The target was cell shape determination protein CcmA from the Parcubacteria group, possibly a single domain of it.

Target sequence: MFKTDINSGAETLIGPSVHVKGDFKSQGNVQIEGQVTGTIQTSGNLRIGEQAKINANINAANAFVAGVIKGNVLVTERLELSAKAKIDGDINTKILVIAEGAQLNGRCQMSGISIAEVTAKNKKDKALPTAEV

Starting minibinder: SNNHSKERTITLTNNLPIPIPVDALLPSGKDMPFILGSGSTLTMEVEEEDYKTLKRAIRKAIRKAKKLAQ

The two are predicted to dock like this:
Amino acid sequence: MFKTDINSGAETLIGPSVHVKGDFKSQGNVQIEGQVTGTIQTSGNLRIGEQAKINANINAANAFVAGVIKGNVLVTERLELSAKAKIDGDINTKILVIAEGAQLNGRCQMSGISIAEVTAKNKKDKALPTAEV
Amino acid sequence: SNNHSKERTITLTNNLPIPIPVDALLPSGKDMPFILGSGSTLTMEVEEEDYKTLKRAIRKAIRKAKKLAQ
Repeated sequence: MFKTDINSGAETLIGPSVHVKGDFKSQGNVQIEGQVTGTIQTSGNLRIGEQAKINANINAANAFVAGVIKGNVLVTERLELSAKAKIDGDINTKILVIAEGAQLNGRCQMSGISIAEVTAKNKKDKALPTAEV
Repeated sequence: SNNHSKERTITLTNNLPIPIPVDALLPSGKDMPFILGSGSTLTMEVEEEDYKTLKRAIRKAIRKAKKLAQ
């Protein structure tokens, strides 16, 4: 049994002893202290605790990471990595904050849209050539 | 080795307007604390020895949450 450290809004809490193999979908705030393999999807905020080990593709609005993630991470607004965070995989987020000591091994794109969406945009629509050049 | 031990799958969907807290001490000795938020779905693979205990704990937690939501 773990003490709640929720400072409001974490409707889903996965404790440190819990091992999830499968899929998680939510619309609310999610805090994960345990292990997850598969997929994690929420339209809310995601907090990955120091003890967490994630082998999953992640889709969230905002995320704070203190643990280990292996997989692709789509955070549409703001992804914050603490000093102990380690991510091995591709990241897409509008805002990336990296504390000293955090490790990131993979591609990083700051667009806030999925890799599948980026691929489709690159192939399908040239009606909006870049205005910046 | 015999091909008798298997992992089992549990899917929990929370269709209630409140969170469902689940906590169970499983036969394997694992402590299984989680809270599943409203409108959320969690799929888990569970060792065979733990399956019935966890499923029973989830059903009890759902029943309790339904009473609170009324």

Every structure and binding outcome here came from prediction, not measurement.

The first trial was Pro19→Lys + Asp31→Tyr + Pro33→Lys + Leu36→Glu. In the binder, loop residue Pro19 grazed target Glu11, while on strand 3 Asp31 and Pro33 made backbone hydrogen bonds to target Ser17 and Gly15, and Leu36 rested against target Phe24. Carrying these substitutions, the binder was predicted to be much weaker than the start, which remained the working design. No reliable bound arrangement emerged. A charge beside the target's aromatic ring may have been costly, but no substitution was isolated.

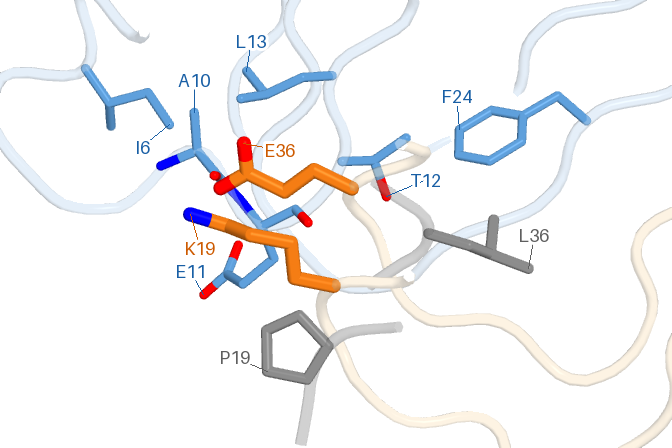
Leu36→Glu and Pro19→Lys overlaid on the earlier pose, with old side chains gray, new ones orange, and target residues, including Glu11 and Phe24, blue. Dashes in these pictures mark polar contacts in a single prediction; the text counts only contacts that most of the models share.

Trial 2, Arg59→Lys, changed a helix residue with no steady target contact. Placed in the working design, it shifted predicted binding unfavorably. Lysine made no steady contact either, so the contacts did not explain the loss.

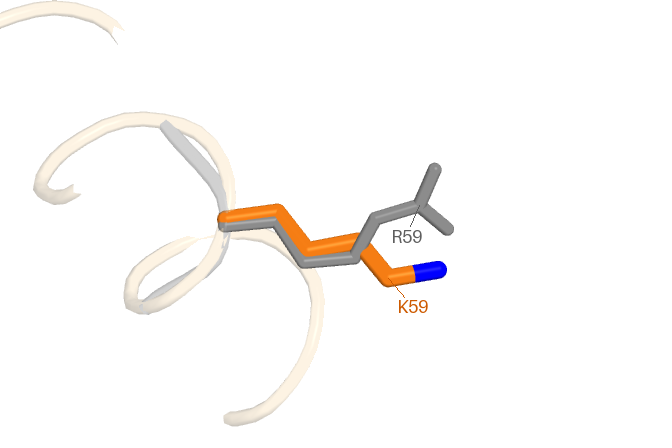
Arg59→Lys, with no target residue near enough to be drawn.

Trial 3, Leu36→Phe, changed only the strand 3 leucine lying against target Phe24. In this variant, the binder's modelled hold on the target was much weaker. The binder could not be placed with confidence, perhaps because a rigid ring did not fit the space that leucine had filled.

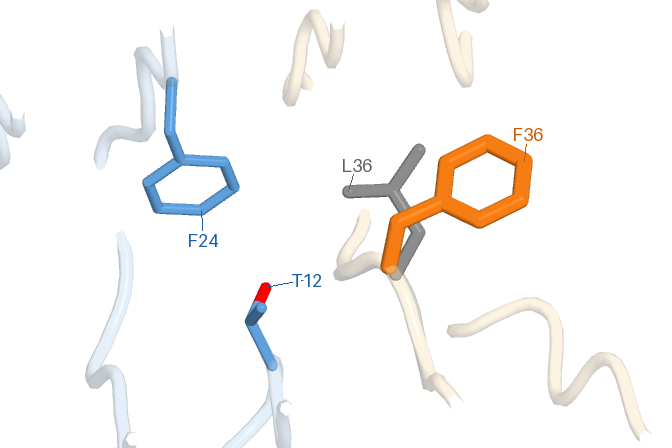
Leu36→Phe overlaid on the earlier pose, beside target Thr12 and Phe24.

Trial 4, Leu36→Ala, shortened the same side chain facing target Phe24. Carrying alanine, the binder was expected to be far weaker than the working design. It had no dependable pose, and a methyl group probably could not reach the ring. With the phenylalanine result, this suggested that leucine's size and shape mattered as well as its hydrophobicity.

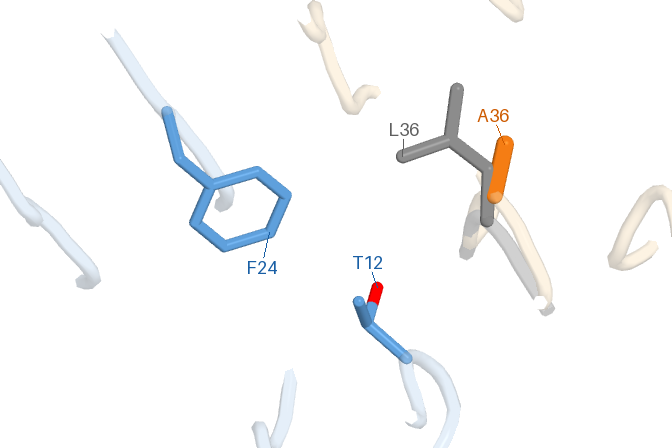
Leu36→Ala overlaid on the earlier pose, beside target Thr12 and Phe24.

Trial 5 was Ile35→Lys + Leu36→Phe + Leu42→Ile + Glu45→Met. Ile35 and Glu45 had paired backbones with, and leaned on, target Leu13 and Lys21 respectively; Leu36 met target Phe24, and Leu42 on strand 4 met target Val20 and Phe24. Placed in the working design, the set sharply lowered predicted binding. No trustworthy complex resulted. Leu36→Phe had caused a large loss alone and might have sufficed here.

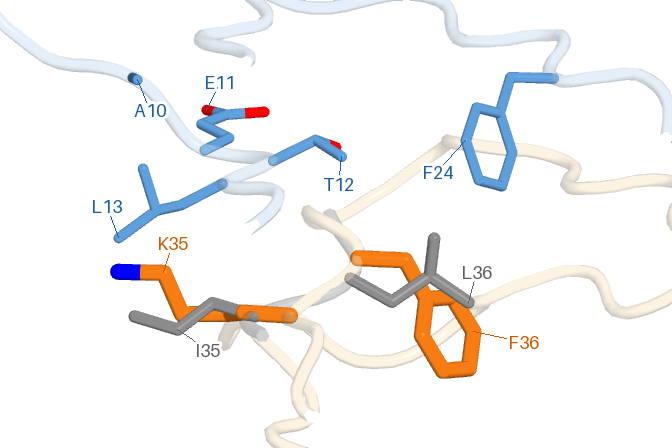
Ile35→Lys and Leu36→Phe near target Leu13 and Phe24.

Trial 6, Gly37→Gln, altered the loop between strands 3 and 4, where glycine made a backbone hydrogen bond to target Thr12. In this variant, the computed hold was much weaker. The binding position became uncertain. Glycine permits backbone angles that other residues resist, and this turn may have needed that freedom or lacked room for a side chain.

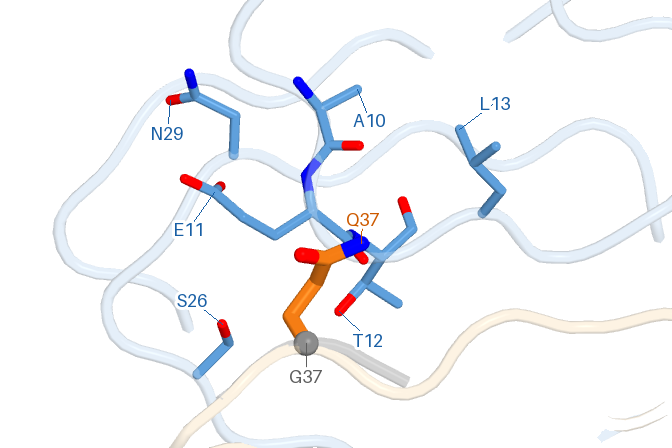
Gly37→Gln overlaid on the earlier pose, near target Thr12, Ser26 and Asn29.

Trial 7 was Met32→Glu + Pro33→Asp + Phe34→Met + Glu45→Asn. Met32 and Phe34 had rested on target Val18 and Ile14, while Pro33 and Glu45 paired with the backbones of target Gly15 and Lys21. Carrying all four, the binder was predicted to be much weaker. It found no convincing pose. Neighboring carboxylates probably suited the nonpolar surface at target Val18 poorly, though the other substitutions could have contributed.

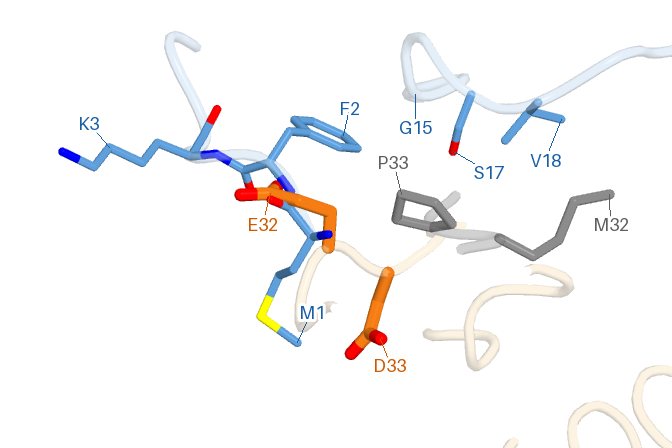
Pro33→Asp and Met32→Glu overlaid on the earlier pose, near target Gly15, Ser17 and Val18.

Trial 8 was Leu25→Arg + Ile35→Val + Glu47→Asp + Lys64→Glu. Only Ile35 had steadily touched the target, through backbone pairing and packing with its Leu13; the others sat on strand 2, strand 4 and the helix. Placed in the working design, the set shifted predicted binding favorably, and all four were carried forward. Val35 kept the backbone bond but lost the packing, and the others still made no steady contact. The contacts did not account for the gain, and no single substitution could be credited.

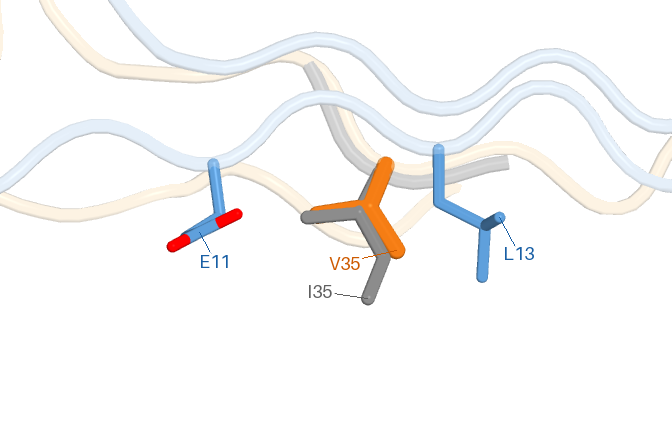
Ile35→Val beside target Glu11 and Leu13.

Trial 9 was Pro17→Ala + Asp31→Ser + Ser38→Glu + Met44→Phe. In the loops, Pro17 had no steady contact and Ser38 grazed target Ala10. Asp31 hydrogen-bonded to target Ser17, and Met44 on strand 4 now only brushed target Val20, Lys21 and Gly22. In this variant, the modelled hold was much weaker. Those contacts persisted, and Ala17 grazed target Asn7. Elsewhere, Val35 gained packing with target Leu13, Ser40 a hydrogen bond to target Thr12, and Glu45 a salt bridge to target Lys21. However, Leu36 lost its packing against target Phe24, which may have outweighed the additions.

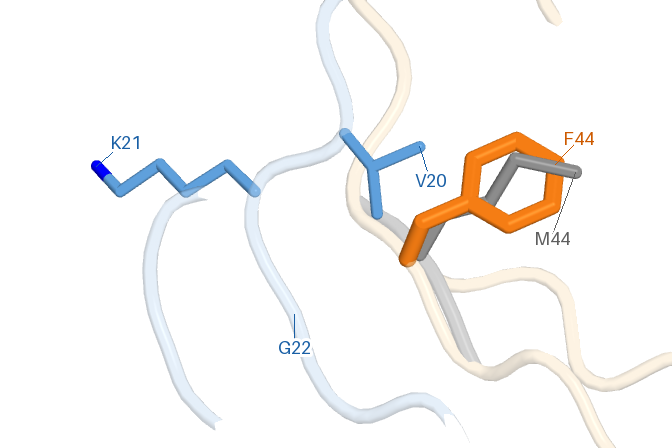
Met44→Phe beside target Val20, Lys21 and Gly22, with the old binder overlaid on the new pose.

Trial 10, Glu7→Asp, shortened a strand 1 residue that formed a salt bridge with target Lys21 in the working design. Carrying aspartate, the binder was expected to be weaker. Asp7 scarcely reached the lysine, which paired with binder Glu45 instead. Glutamate's extra methylene probably supplied the necessary reach, and the replacement bridge apparently did not compensate.

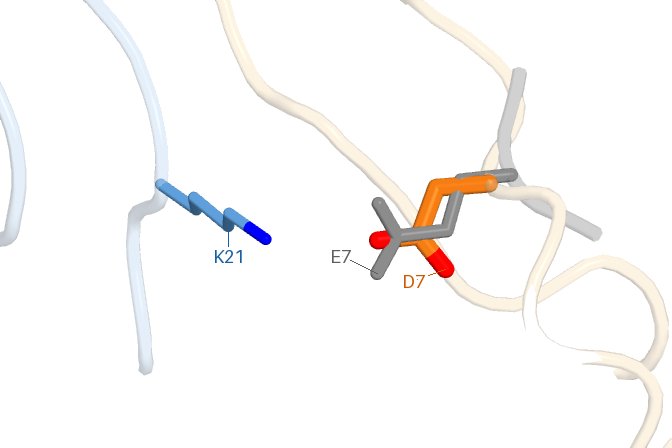
Glu7→Asp beside target Lys21.

Trial 11, Leu42→Phe, enlarged a strand 4 residue lying against target Phe24. Placed in the working design, it greatly reduced computed binding. The complex was no longer well defined. As at binder position 36, an aromatic ring may have been too bulky where leucine fitted.

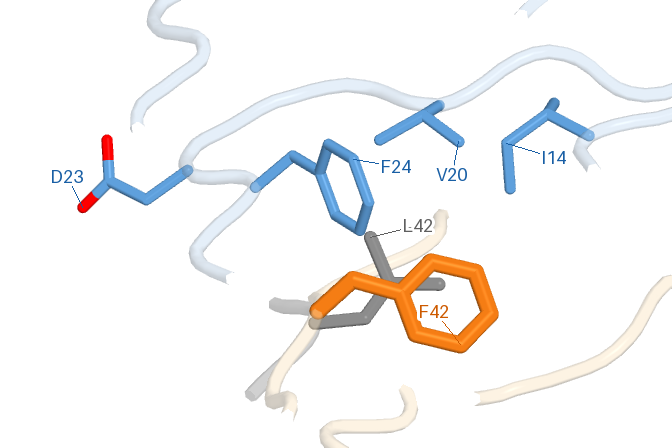
Leu42→Phe among target Ile14, Val20, Asp23 and Phe24.

Trial 12 was Met32→Leu + Phe34→His + Val35→Asp + Leu42→Pro. The old residues had contacted target Val18, Ile14, the Leu13 backbone and Phe24, respectively. In this variant, the predicted hold was far weaker. No reliable pose remained. Added polarity on strand 3 and a proline within strand 4 were both plausible causes, and they could not be separated.

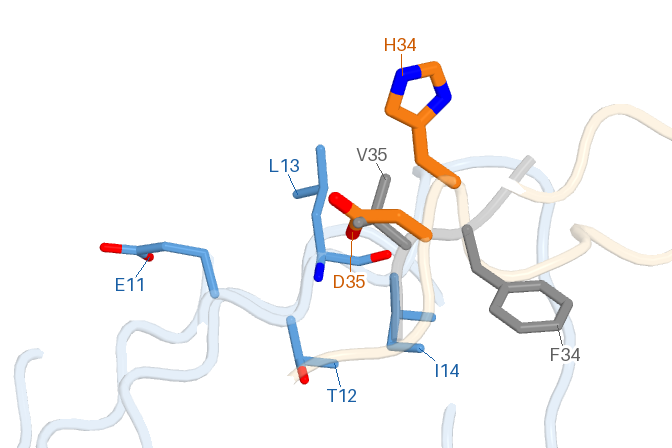
Val35→Asp and Phe34→His overlaid on the earlier pose, near target Leu13 and Ile14.

Trial 13, Val35→Pro, changed only the residue whose backbone paired with target Leu13. Carrying proline, the binder was predicted to be much weaker than the working design. Its placement was uncertain. Proline lacks an amide hydrogen and constrains the backbone, so it probably disrupted the strand pairing.

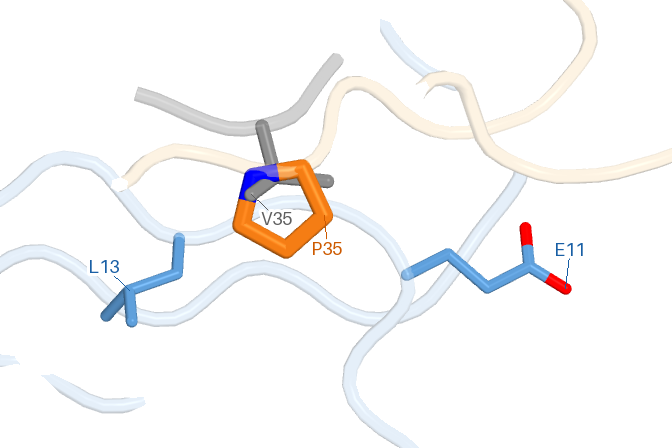
Val35→Pro beside target Glu11 and Leu13.

Trial 14, Phe34→Tyr, added a hydroxyl to the strand 3 ring resting on target Ile14. Placed in the working design, it shifted modelled binding very unfavorably. Tyr34 still met that isoleucine, so the contacts left the loss unexplained. One possibility was that the hydroxyl became buried without a hydrogen-bonding partner.

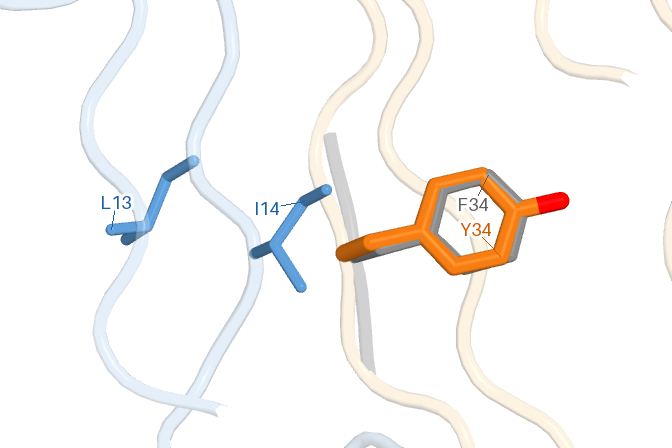
Phe34→Tyr beside target Leu13 and Ile14, with the old binder overlaid on the new pose.

Trial 15, Met32→Phe, replaced the strand 3 side chain covering target Val18. In this variant, the computed hold was stronger, and the substitution joined the working design. Phe32 kept that contact, and binder Val35 regained packing against target Leu13. A broad, rigid ring may have covered the valine better than flexible methionine and helped seat the strand.

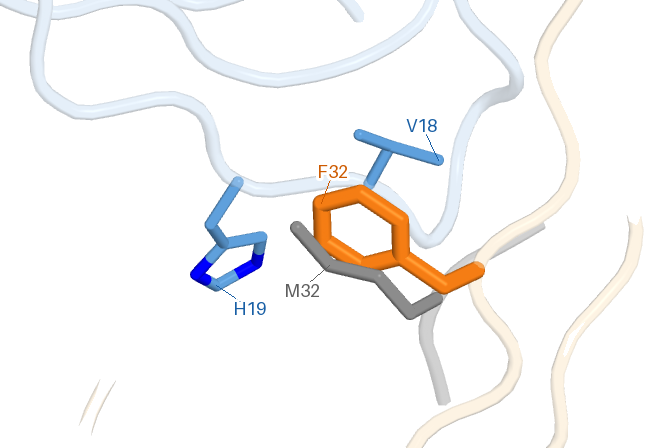
Met32→Phe beside target Val18 and His19.

Trial 16 was Glu7→Gln + Gly37→Ala + Leu42→Arg + Thr43→Tyr. Glu7 had bridged to target Lys21, Leu42 touched target Phe24, and Gly37 and Thr43 made backbone hydrogen bonds to target Thr12 and Asp23. Carrying this set, the binder was expected to be far weaker. No credible complex emerged. Neutralizing the glutamate, restricting the turn and putting a charge into a nonpolar site could each have contributed.

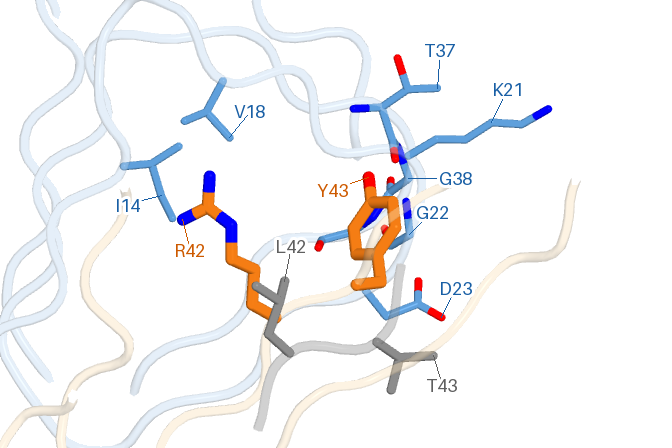
Thr43→Tyr and Leu42→Arg overlaid on the earlier pose, near target Ile14, Lys21 and Asp23.

Trial 17 was Glu7→Lys + Phe34→Tyr + Ser40→Glu + Thr43→Ile. Glu7, Phe34 and Thr43 had engaged target Lys21, Ile14 and Asp23, while Ser40 on strand 4 nestled against target Phe24 and Ser26, hydrogen-bonding to the latter. Placed in the working design, the set sharply weakened predicted binding. The pose was unresolved. Phe34→Tyr had been very costly alone, and charge repulsion at binder position 7 or crowding at 40 may have added to that.

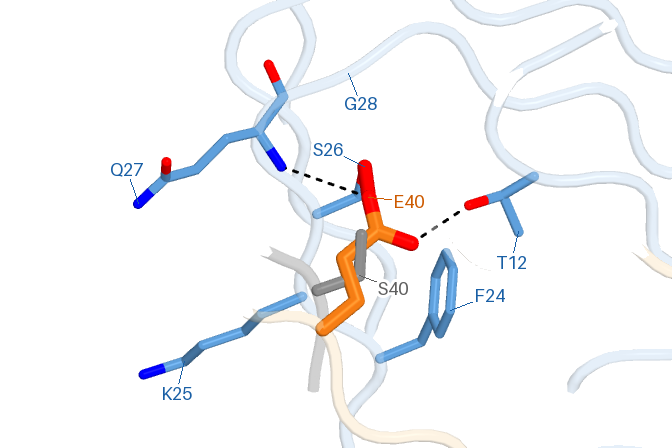
Ser40→Glu near target Thr12, Phe24 and Ser26.

Trial 18, Pro19→Asn, changed a loop residue that lightly touched target Ile6 and Glu11. In this variant, the modelled hold was stronger, and the substitution was kept. Asn19 settled against target Glu11, Pro33 gained packing with target Gly15, and binder helix residues Lys55 and Ile58 met target Val133. Releasing proline's constraint may have let the loop adjust and the partners fit more closely.

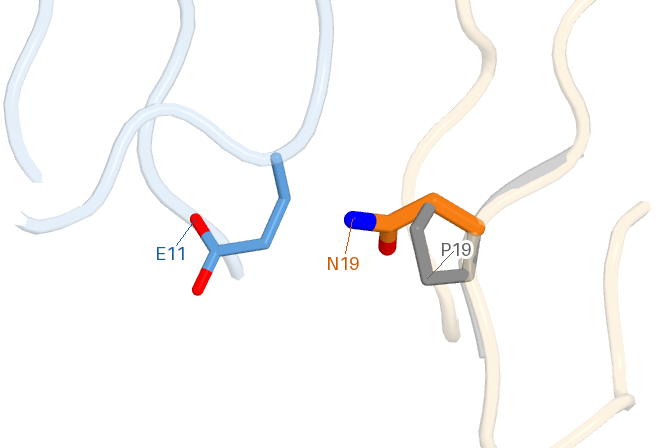
Pro19→Asn beside target Glu11, with the old binder overlaid on the new pose.

Trial 19 was Glu7→Phe + Asn14→Thr + Leu16→Ile + Leu42→Tyr. On strand 1, Glu7 had bridged to target Lys21 and Asn14 brushed target Thr130 and Ala131; loop residue Leu16 lay on target Pro129, and Leu42 on target Val20 and Phe24. Carrying these substitutions, the binder was predicted to be much weaker. It could not be reliably positioned. Removing the acid at binder position 7 and placing a ring at 42 echoed earlier losses, although neither was isolated here.

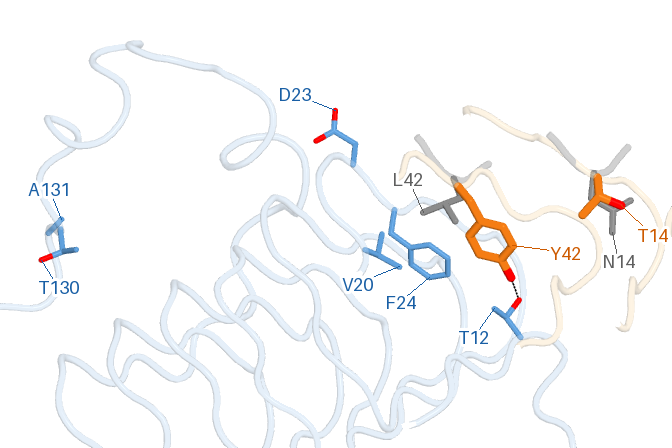
Leu42→Tyr and Asn14→Thr near target Val20, Phe24, Thr130 and Ala131.

The best design was the one from trial 18, carrying Pro19→Asn + Leu25→Arg + Met32→Phe + Ile35→Val + Glu47→Asp + Lys64→Glu. It was predicted to bind far better than the start, with a confidently modelled interface.

Final sequence: SNNHSKERTITLTNNLPINIPVDARLPSGKDFPFVLGSGSTLTMEVDEEDYKTLKRAIRKAIREAKKLAQ

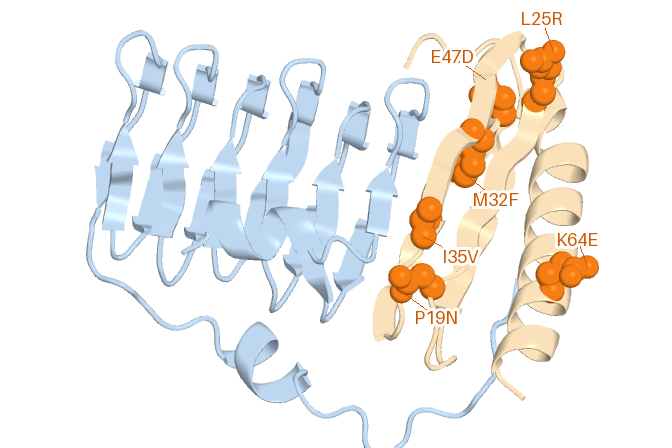
The final complex, with the target pale blue, the binder pale orange, and side chains differing from the start as orange spheres.

Overall, the predictions favored a binder that paired two strands with the target's backbone: strand 3 through Pro33 and Val35 to target Gly15 and Leu13, and strand 4 through Thr41, Thr43 and Glu45 to target Lys25, Asp23 and Lys21. Along these strands they favored closely sized nonpolar side chains, with phenylalanines at 32 and 34 against target Val18 and Ile14, leucine at 36 against target Phe24, and leucine at 42 against target Val20 and Phe24.

Around that core, they preferred glycine at binder position 37, glutamate at 7 to reach target Lys21, and asparagine over proline at 19. The best model also had the small, polar Ser40 bonded to target Ser26, while binder Leu16, Lys55, Ile58, Arg59, Ile62 and Lys66 lined the target's tail from Pro129 to Val133. The value of those contacts was not isolated, though arginine was preferred to lysine at 59.

Single substitutions argued against alanine or phenylalanine at binder position 36, phenylalanine at 42, tyrosine at 34, proline at 35, glutamine at 37 and aspartate at 7. The predictions also disfavored charges at the nonpolar positions 32, 35, 36 and 42, although that evidence came only from combined substitutions.